# A nanobody against ribosomal protein uL16c

A tryptophan on a β-strand, with prolines and valines close by, marks the site on this target, the large ribosomal subunit protein uL16c from Barbarea verna. The binder is a 119-residue nanobody (VHH), numbered sequentially instead of by an antibody scheme. All structures and outcomes here are computed, and none has been measured.

Target sequence: MLSPKRTRFRKQHRGRLKGISSRGNRICFGRYALQTLEPAWITSRQIEAGRRAMTRNVRRGGKIWVRIFPDKPVTVRPAETRMGSGKGSPEYWVAVVKPGKILYEMGGVPENIARKAISIAASKMPIKTQFIISE

Starting nanobody: QVQLVESGGGLVQAGGSLRLSCGASGTGFSVIVMGWYRQASGKQRELVASIFIGGDAFYADSVKGRFTISRDNAKNTVYLQMNSLKPEDTAVYYCKAQIRTSTGLEDYWGQGTQVTVSS

Backbone model:
């Protein structure tokens, strides 16, 4: 039997996508969030660093949602040096963010713990961000 | 190696205009995001305006409607047209760029250019 935690996360994630804002600039899942204040490309490595920081600091009972996915491949060689219509193999992946994008959400913890965890995640980002609370 | 060079700062009367430019020099890179930050005496550096390589622009609320950011991708240059200047716009203006190189994404800063708006 698969872990109930992993199985439930996958099912719930798919089933809850209907209610998520397509712009991703509003809190949808948790009580607390990390929001961007600047535009940038954010690498998959930076996203994972923030997730790890939050997981390490949330402990038992807390829940983390990662609202950003690095769906844009980045190649080493500029397009003008390629032959044909294809692009080269991706070297890394990025997410394109605009100001106001929610990066992470957190719930099931007191505010002081969320602030600490989210501030550490913020330190992994290449841009200024802010801590916000769902109304 | 990438260098950012700002120009266009100076002294101007309130209500006047200035145009800043920032060029990224070098080879083997792509400019992803360029923007202008400012730091007034005794204050923290703040974002003024930023623009993606694709042309999407973003502004601080304090400058919306007065400042316009634009870019010339062929020259790797960004411009900030500052209109209806106010004394509170007085600051050192810094160019910042997120640049893709063969080793990844890196941030570069210019040395800054002074803008002074007299009342």
């Amino acid at each position: 039997m698969l872990s109930p935690k992993r199985t439930r996360f996958r099912k719930q994630h798919r089933g809850r996508l209907k209610g998520i804002s397509s712009r991703g600039n509003r809190i949808c899942f948790g009580r607390y969030a990390l929001q961007t204040l600047e535009p940038a490309w954010i690498t998959s490595r930076q996203i994972e660093a923030g997730r790890r920081a939050m997981t390490r600091n949330v402990r038992r009972g807390g829940k983390i949602w990662v609202r950003i996915f690095p769906d844009k491949p980045v190649t080493v060689r500029p397009a003008e040096t390629r032959m044909g219509s294809g692009k080269g193999s991706p070297e890394y992946w990025v997410a394109v963010v605009k100001p106001g994008k929610i990066l992470y959400e957190m719930g099931g913890v007191p505010e002081n713990i969320a602030r600490k965890a989210i501030s550490i995640a913020a330190s992994k980002m290449p841009i200024k961000t802010q801590f916000i609370i769902s109304e | 190696q990438v260098q950012l060079v700002e120009s266009g700062g100076g002294l101007v009367q309130a209500g006047g205009s200035l145009r800043l430019s920032c060029g990224a020099s070098g080879t083997g890179f792509s400019v992803i995001v360029m923007g202008w930050y400012r730091q007034a005496s005794g204050k923290q550096r703040e974002l003024v305006a930023s623009i993606f390589i694709g042309g999407d622009a973003f502004y601080a609320d304090s400058v919306k409607g007065r400042f316009t950011i634009s870019r010339d991708n062929a020259k790797n240059t960004v411009y900030l047209q500052m209109n209806s200047l106010k004394p509170e716009d007085t600051a050192v203006y810094y160019c910042k760029a997120q640049i893709r190189t063969s080793t990844g994404l890196e941030d570069y800063w210019g040395q800054g250019t002074q803008v002074t708006v007299s009342s």

In the starting model, binder residues I32, Q98 and L105 surround that tryptophan, target W41. Binder V33, S50, F52 and F58 gather around target P39, while binder Y37, L47 and K96 meet target E38. Each step mutates the baseline, meaning the best design so far, and is compared with it.

## Around target P39, W41 and V74

Step 1, F58D/R100M, is computed to be strongly unfavorable. In the baseline, framework-adjacent F58 of CDR2 lies against target P39, K98 and P99, and R100 of CDR3 rests on target V74. The variant has no reliable pose, so its contacts cannot be read. Replacing an aromatic ring between prolines with a small charged group is a plausible cost, but the two mutations are not tested separately.

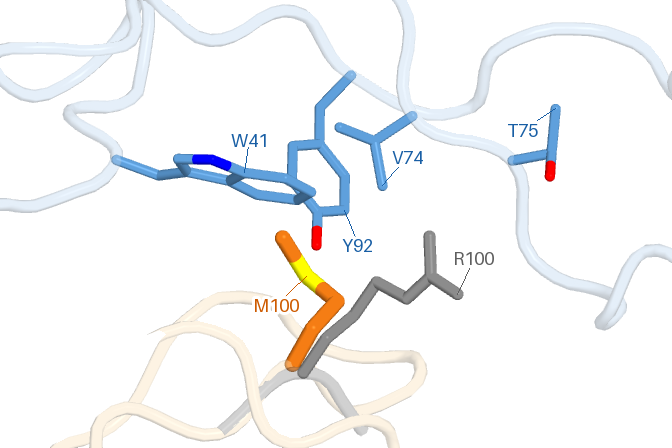
R100M near target W41, V74 and Y92, with the variant laid onto the earlier pose, the old side chain in gray, the new one in orange and target residues in blue. In every panel, a dashed line is a polar contact in that particular model; a bond that most other predictions lack is treated as absent in the text.

In step 2, S50I/G104A, predicted binding is greatly reduced. S50 in CDR2 sits against target P39, and G104 in CDR3 only grazes target Y92. Both mutations enlarge a small residue, and the model no longer places the binder with confidence. Crowding at P39 or lost flexibility in CDR3 could be responsible.

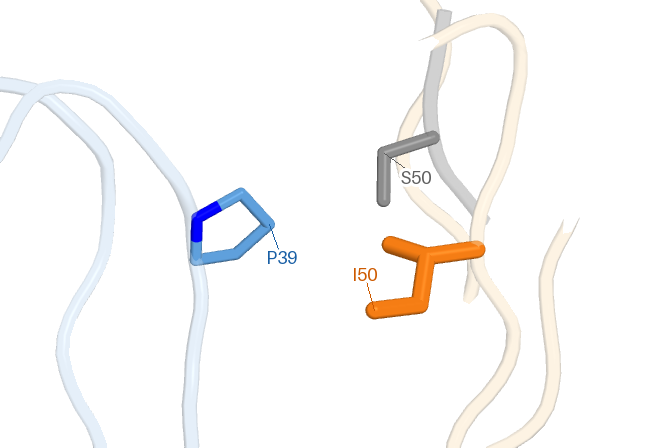
S50I beside target P39.

Step 3, Q98N/R100K, ranks far lower. Q98 in CDR3 lies against target A40 and W41 and forms a hydrogen bond to the W41 backbone, while R100 contacts target V74. Both replacements keep the general chemistry but shorten the side chain, and no dependable pose remains. Asparagine may fall short of the backbone, though the lysine could also contribute.

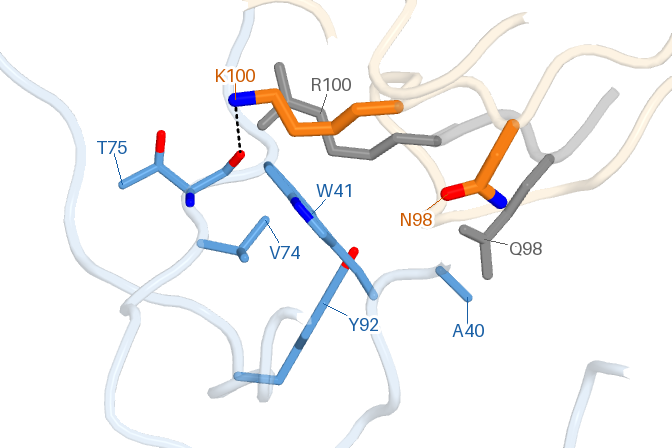
Q98N/R100K with target A40, W41, V74 and Y92.

Step 4, Q98W, is strongly disfavored by the calculation. The glutamine's fit against target A40 and W41 gives way to an uncertain pose. A bulky indole probably cannot reproduce the hydrogen bond that a slim amide makes to the target backbone.

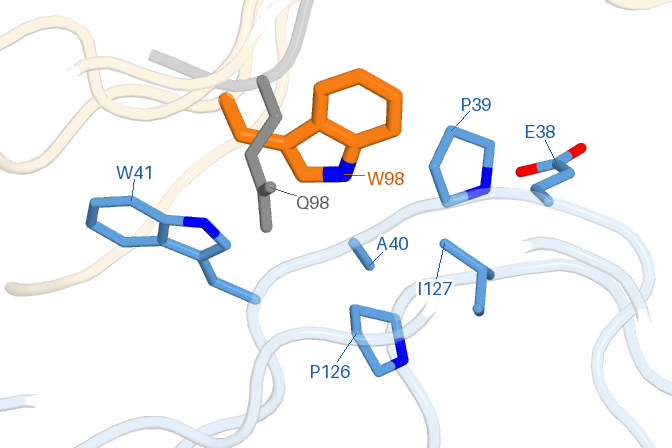
Q98W among target E38, P39, A40, W41, P126 and I127.

With S50L/F52Y in step 5, predicted binding is much weaker. Both CDR2 residues touch target P39 in the baseline, and F52 also covers target A40 and V96. The variant cannot be placed reliably. Leucine may crowd the proline, or the tyrosine hydroxyl may suit this nonpolar patch poorly. The starting design is still the baseline.

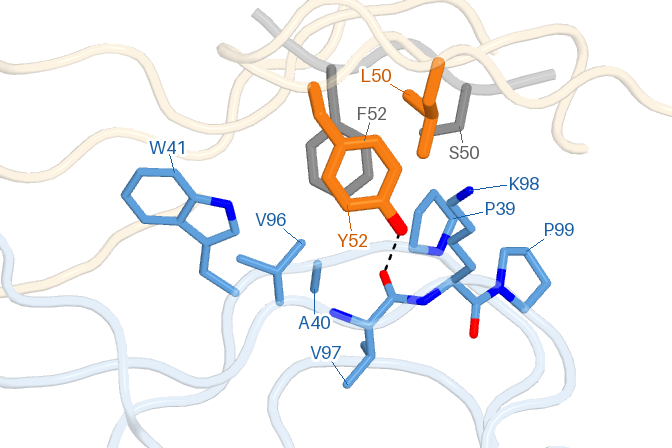
S50L/F52Y with target P39, A40, V96 and K98.

## Target A79, the W41 backbone and K98

Step 6, G28K, is computed to be favorable. G28 in CDR1 has no consistent contact with the target, whereas the lysine just reaches target A79. So light a touch does not explain the gain, which might instead come from a change in the shape of CDR1. K28 joins the baseline.

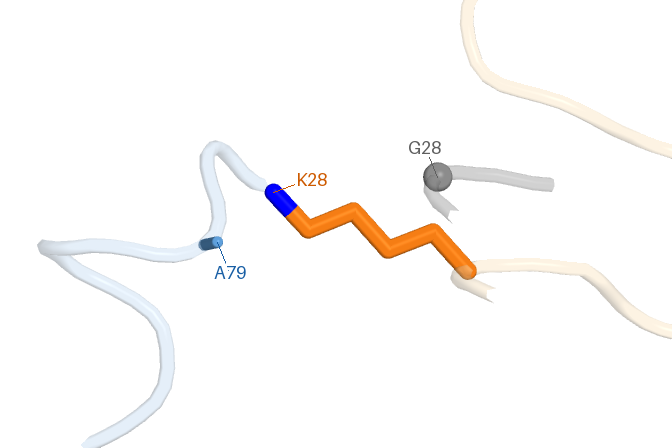
G28K near target A79.

Step 7, Q98E, ranks far lower. Q98 still lies against target W41 and bonds to its backbone in the baseline, but the glutamate variant has no trustworthy pose. Glutamate is almost the same shape as glutamine, so the likely problem is its negative charge or its inability to donate a hydrogen bond.

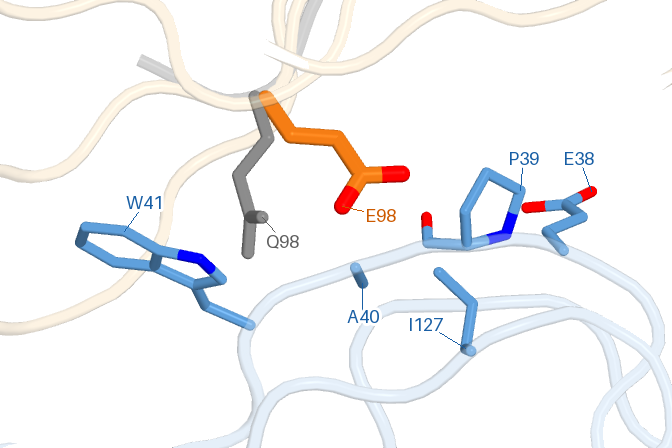
Q98E near target E38, P39, A40 and W41, with the variant laid onto the earlier pose.

In step 8, D56E/T103R, predicted binding is improved. D56 in CDR2 forms a salt bridge with target K98. The longer glutamate keeps that bridge and also packs against the lysine. Position 103 in CDR3 has no steady target contact as either threonine or arginine. The added packing is the visible change, but neither mutation is isolated, and both are carried forward.

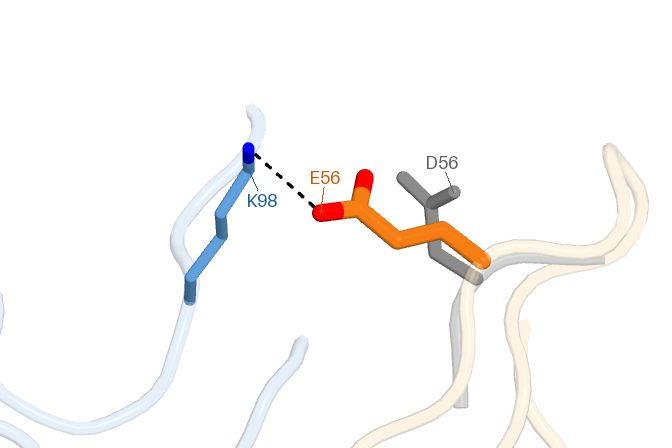
D56E beside target K98.

## CDR1 and CDR3 at target W41, V74 and V76

Step 9, I32V/R100P, is favored by the calculation. Position 32 in CDR1 stays against target W41 with a smaller side chain. At position 100, the arginine's packing on target V74 becomes a light proline contact with target V74, V76 and Y92.

Other contacts rearrange as well. Binder K28 now packs against target P78, F29 against target V76, and V33 against target W41. Binder K96 loses its salt bridge with target E38, Q98 its packing on W41, and L105 its packing on target Y92. The smaller residues may let CDR1 settle closer, and proline may stiffen CDR3. The pair enters the baseline, with the credit undivided.

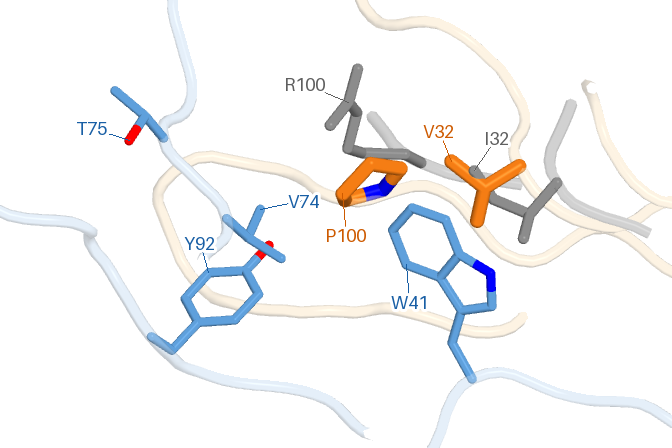
I32V/R100P with target W41, V74 and Y92.

Step 10 tries Q98E on this baseline, and it is computed to be strongly unfavorable. Q98 touches target A40 and bonds to the W41 backbone. E98 keeps a hydrogen bond to that backbone and packs against W41 instead of A40, while binder F52 also gains contact with W41. These contacts do not account for the drop. The cost of placing a charge in a largely nonpolar spot, not far from target E38, is one possible reason.

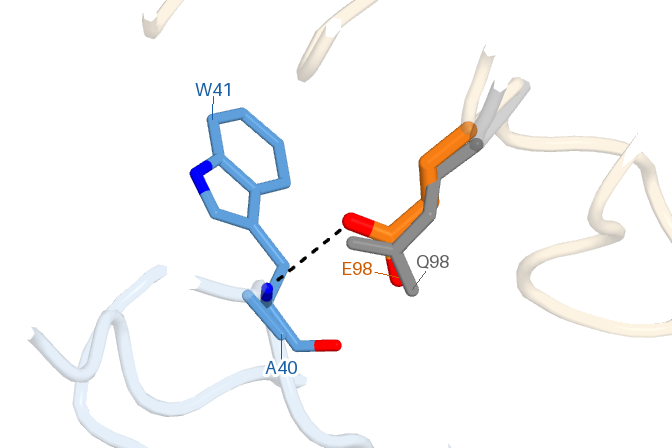
Q98E beside target A40 and W41.

For step 11, V32S/P100F, predicted binding is much weaker. Serine still touches target W41, and phenylalanine turns the proline's light contacts into packing against target W41, V74, V76 and Y92. Binder F52 also reaches W41. However, binder F29 leaves target V76, and T101 loses a backbone hydrogen bond with target Y92. The large ring may displace its neighbors, or serine may be too polar beside the tryptophan. In either case, more packing at one position does not ensure a better design.

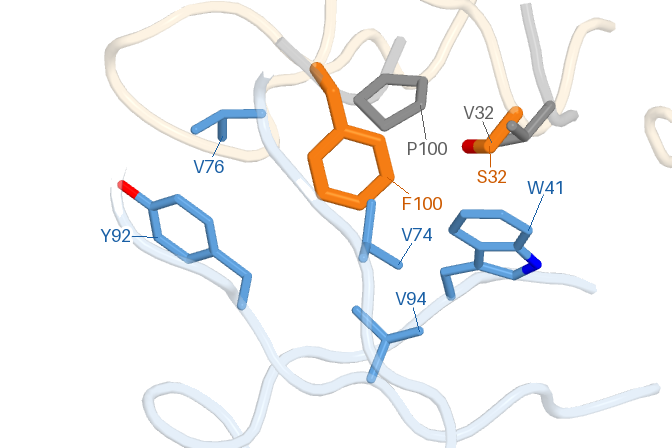
V32S/P100F with target W41, V74, V76 and Y92.

Step 12, V33L, leaves predicted binding essentially unchanged. V33 in CDR1 packs against target A40 and W41, whereas leucine only brushes target P39 and A40. Binder F52 picks up contact with W41, and S50 loses contact with P39. These shifts may roughly cancel, and the baseline keeps V33.

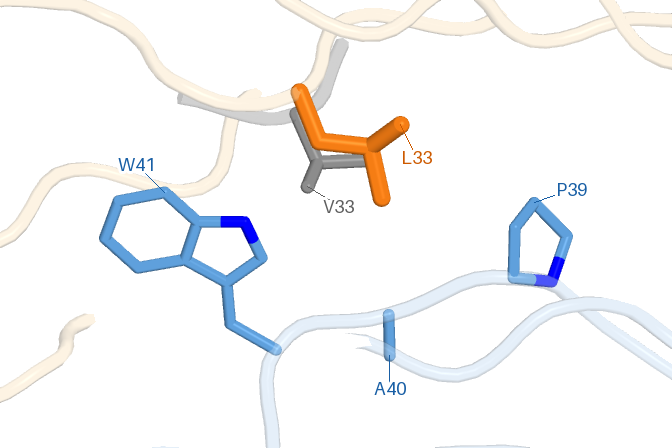
V33L near target P39, A40 and W41.

## CDR3 along target V76, E91 and Y92

Step 13, S102R/L105V, ranks about level with the baseline. S102 only skims target V76, while arginine packs against it and forms a salt bridge with target E91. L105 lies against target W41 and T43 and has a backbone hydrogen bond with target Y92. Valine packs against all of these residues but lacks that bond, and binder V33 loses its packing on W41. Neither mutation is kept.

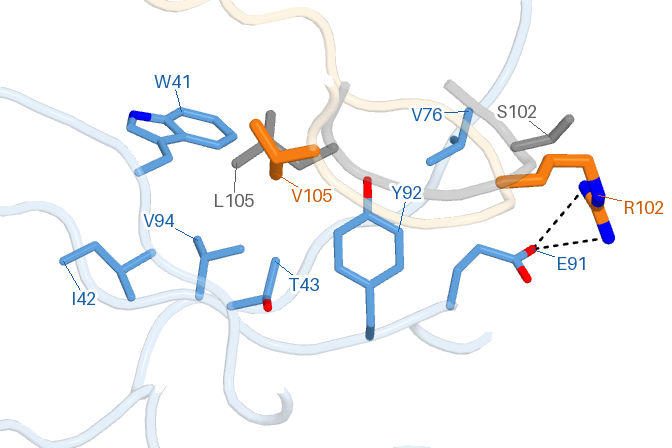
S102R/L105V with target W41, T43, V76, E91 and Y92.

With S102R alone, in step 14, predicted binding is effectively unchanged. The arginine again replaces a faint contact with packing on target V76 and a salt bridge to target E91. An exposed ion pair may gain little once the costs of shedding water and ordering a long side chain are paid. S102 stays.

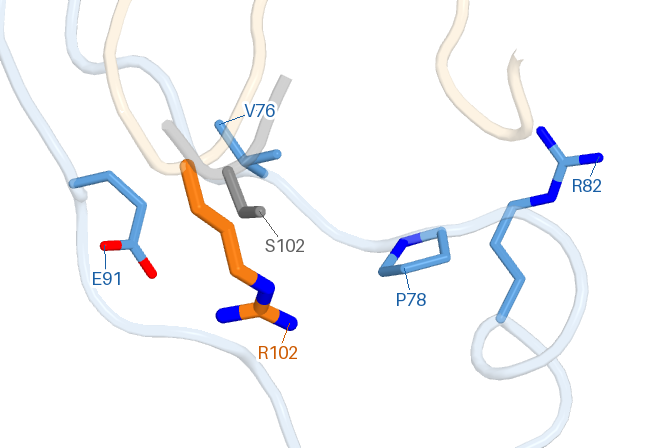
S102R with target V76, P78, R82 and E91.

Step 15, Q98E/S102R, is heavily disfavored by the calculation. The pose shifts, and neither new side chain holds a steady target contact, so position 98 gives up both target A40 and the W41 backbone. Binder K28 leaves target P78, V33 leaves W41, and K96 loses its hydrogen bond to the backbone of target P126. Because S102R alone is neutral and Q98E alone is strongly unfavorable in the predictions, the glutamate is the probable cause.

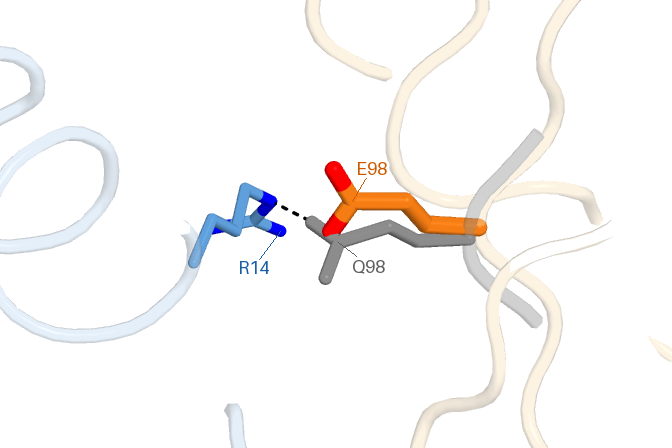
Q98E with target R14, with the old binder laid onto the new pose.

Step 16, S102R/D107N, is computed to be about neutral. R102 makes the same contacts with target V76 and E91, and position 107 in CDR3 barely meets target P126 as either aspartate or asparagine. Binder V33 loses its packing on W41. The charge at 107 seems to matter little in this setting, and the baseline stays as it is.

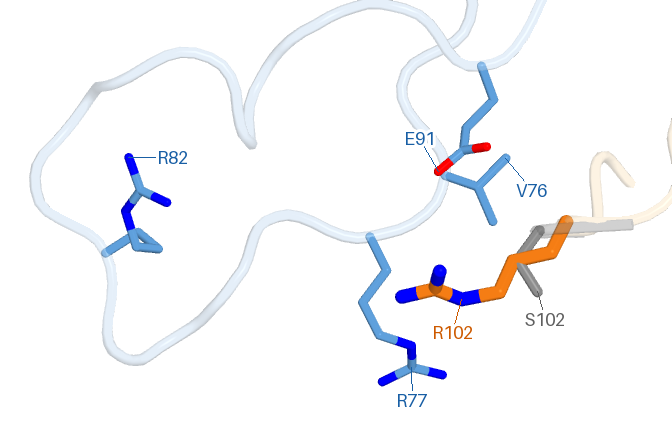
S102R with target V76, R77, R82 and E91.

## The complete interface

The best design is the baseline from step 9, which carries G28K/I32V/D56E/R100P/T103R. It ranks far higher than the starting nanobody, and its interface is predicted with confidence.

Final nanobody: QVQLVESGGGLVQAGGSLRLSCGASGTKFSVVVMGWYRQASGKQRELVASIFIGGEAFYADSVKGRFTISRDNAKNTVYLQMNSLKPEDTAVYYCKAQIPTSRGLEDYWGQGTQVTVSS

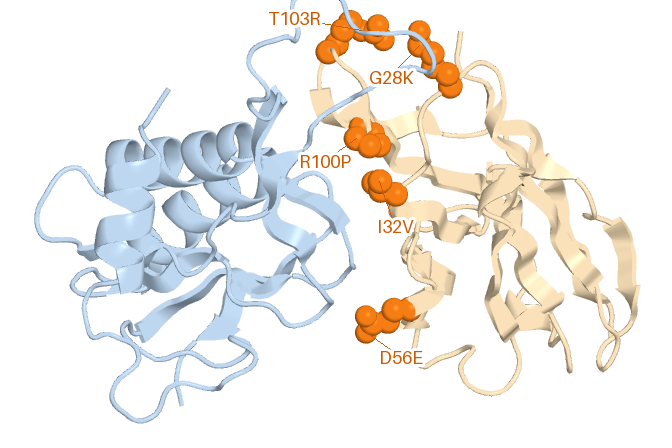
The final complex, with the target in pale blue, the binder in pale orange and the side chains that differ from the start as orange spheres.

## What the target wants

The predictions favor a neutral glutamine at binder position 98, bonded to the backbone of target W41, with moderately sized nonpolar residues around the tryptophan at binder positions 32, 33 and 105. Around target P39, the favored design keeps a small S50 and the aromatic F52 and F58, and binder E56 pairs with target K98. Framework Y37 and L47 meet target E38, while binder R45 and K96 bond to target K128 and P126 through backbone groups.

On the other side of the site, the predictions favor K28 and F29 against the target loop containing V76 and P78. They also favor a compact P100, introduced together with V32, in a CDR3 whose T101, G104 and L105 form backbone hydrogen bonds with target Y92.

The clearest things to avoid are glutamate and tryptophan at position 98. The calculation also disfavors Q98N, larger residues at 50, F52Y, F58D, G104A, V32S, and methionine, lysine or phenylalanine at 100, although each of these is seen only alongside another mutation. An added salt bridge to target E91 brings no predicted gain.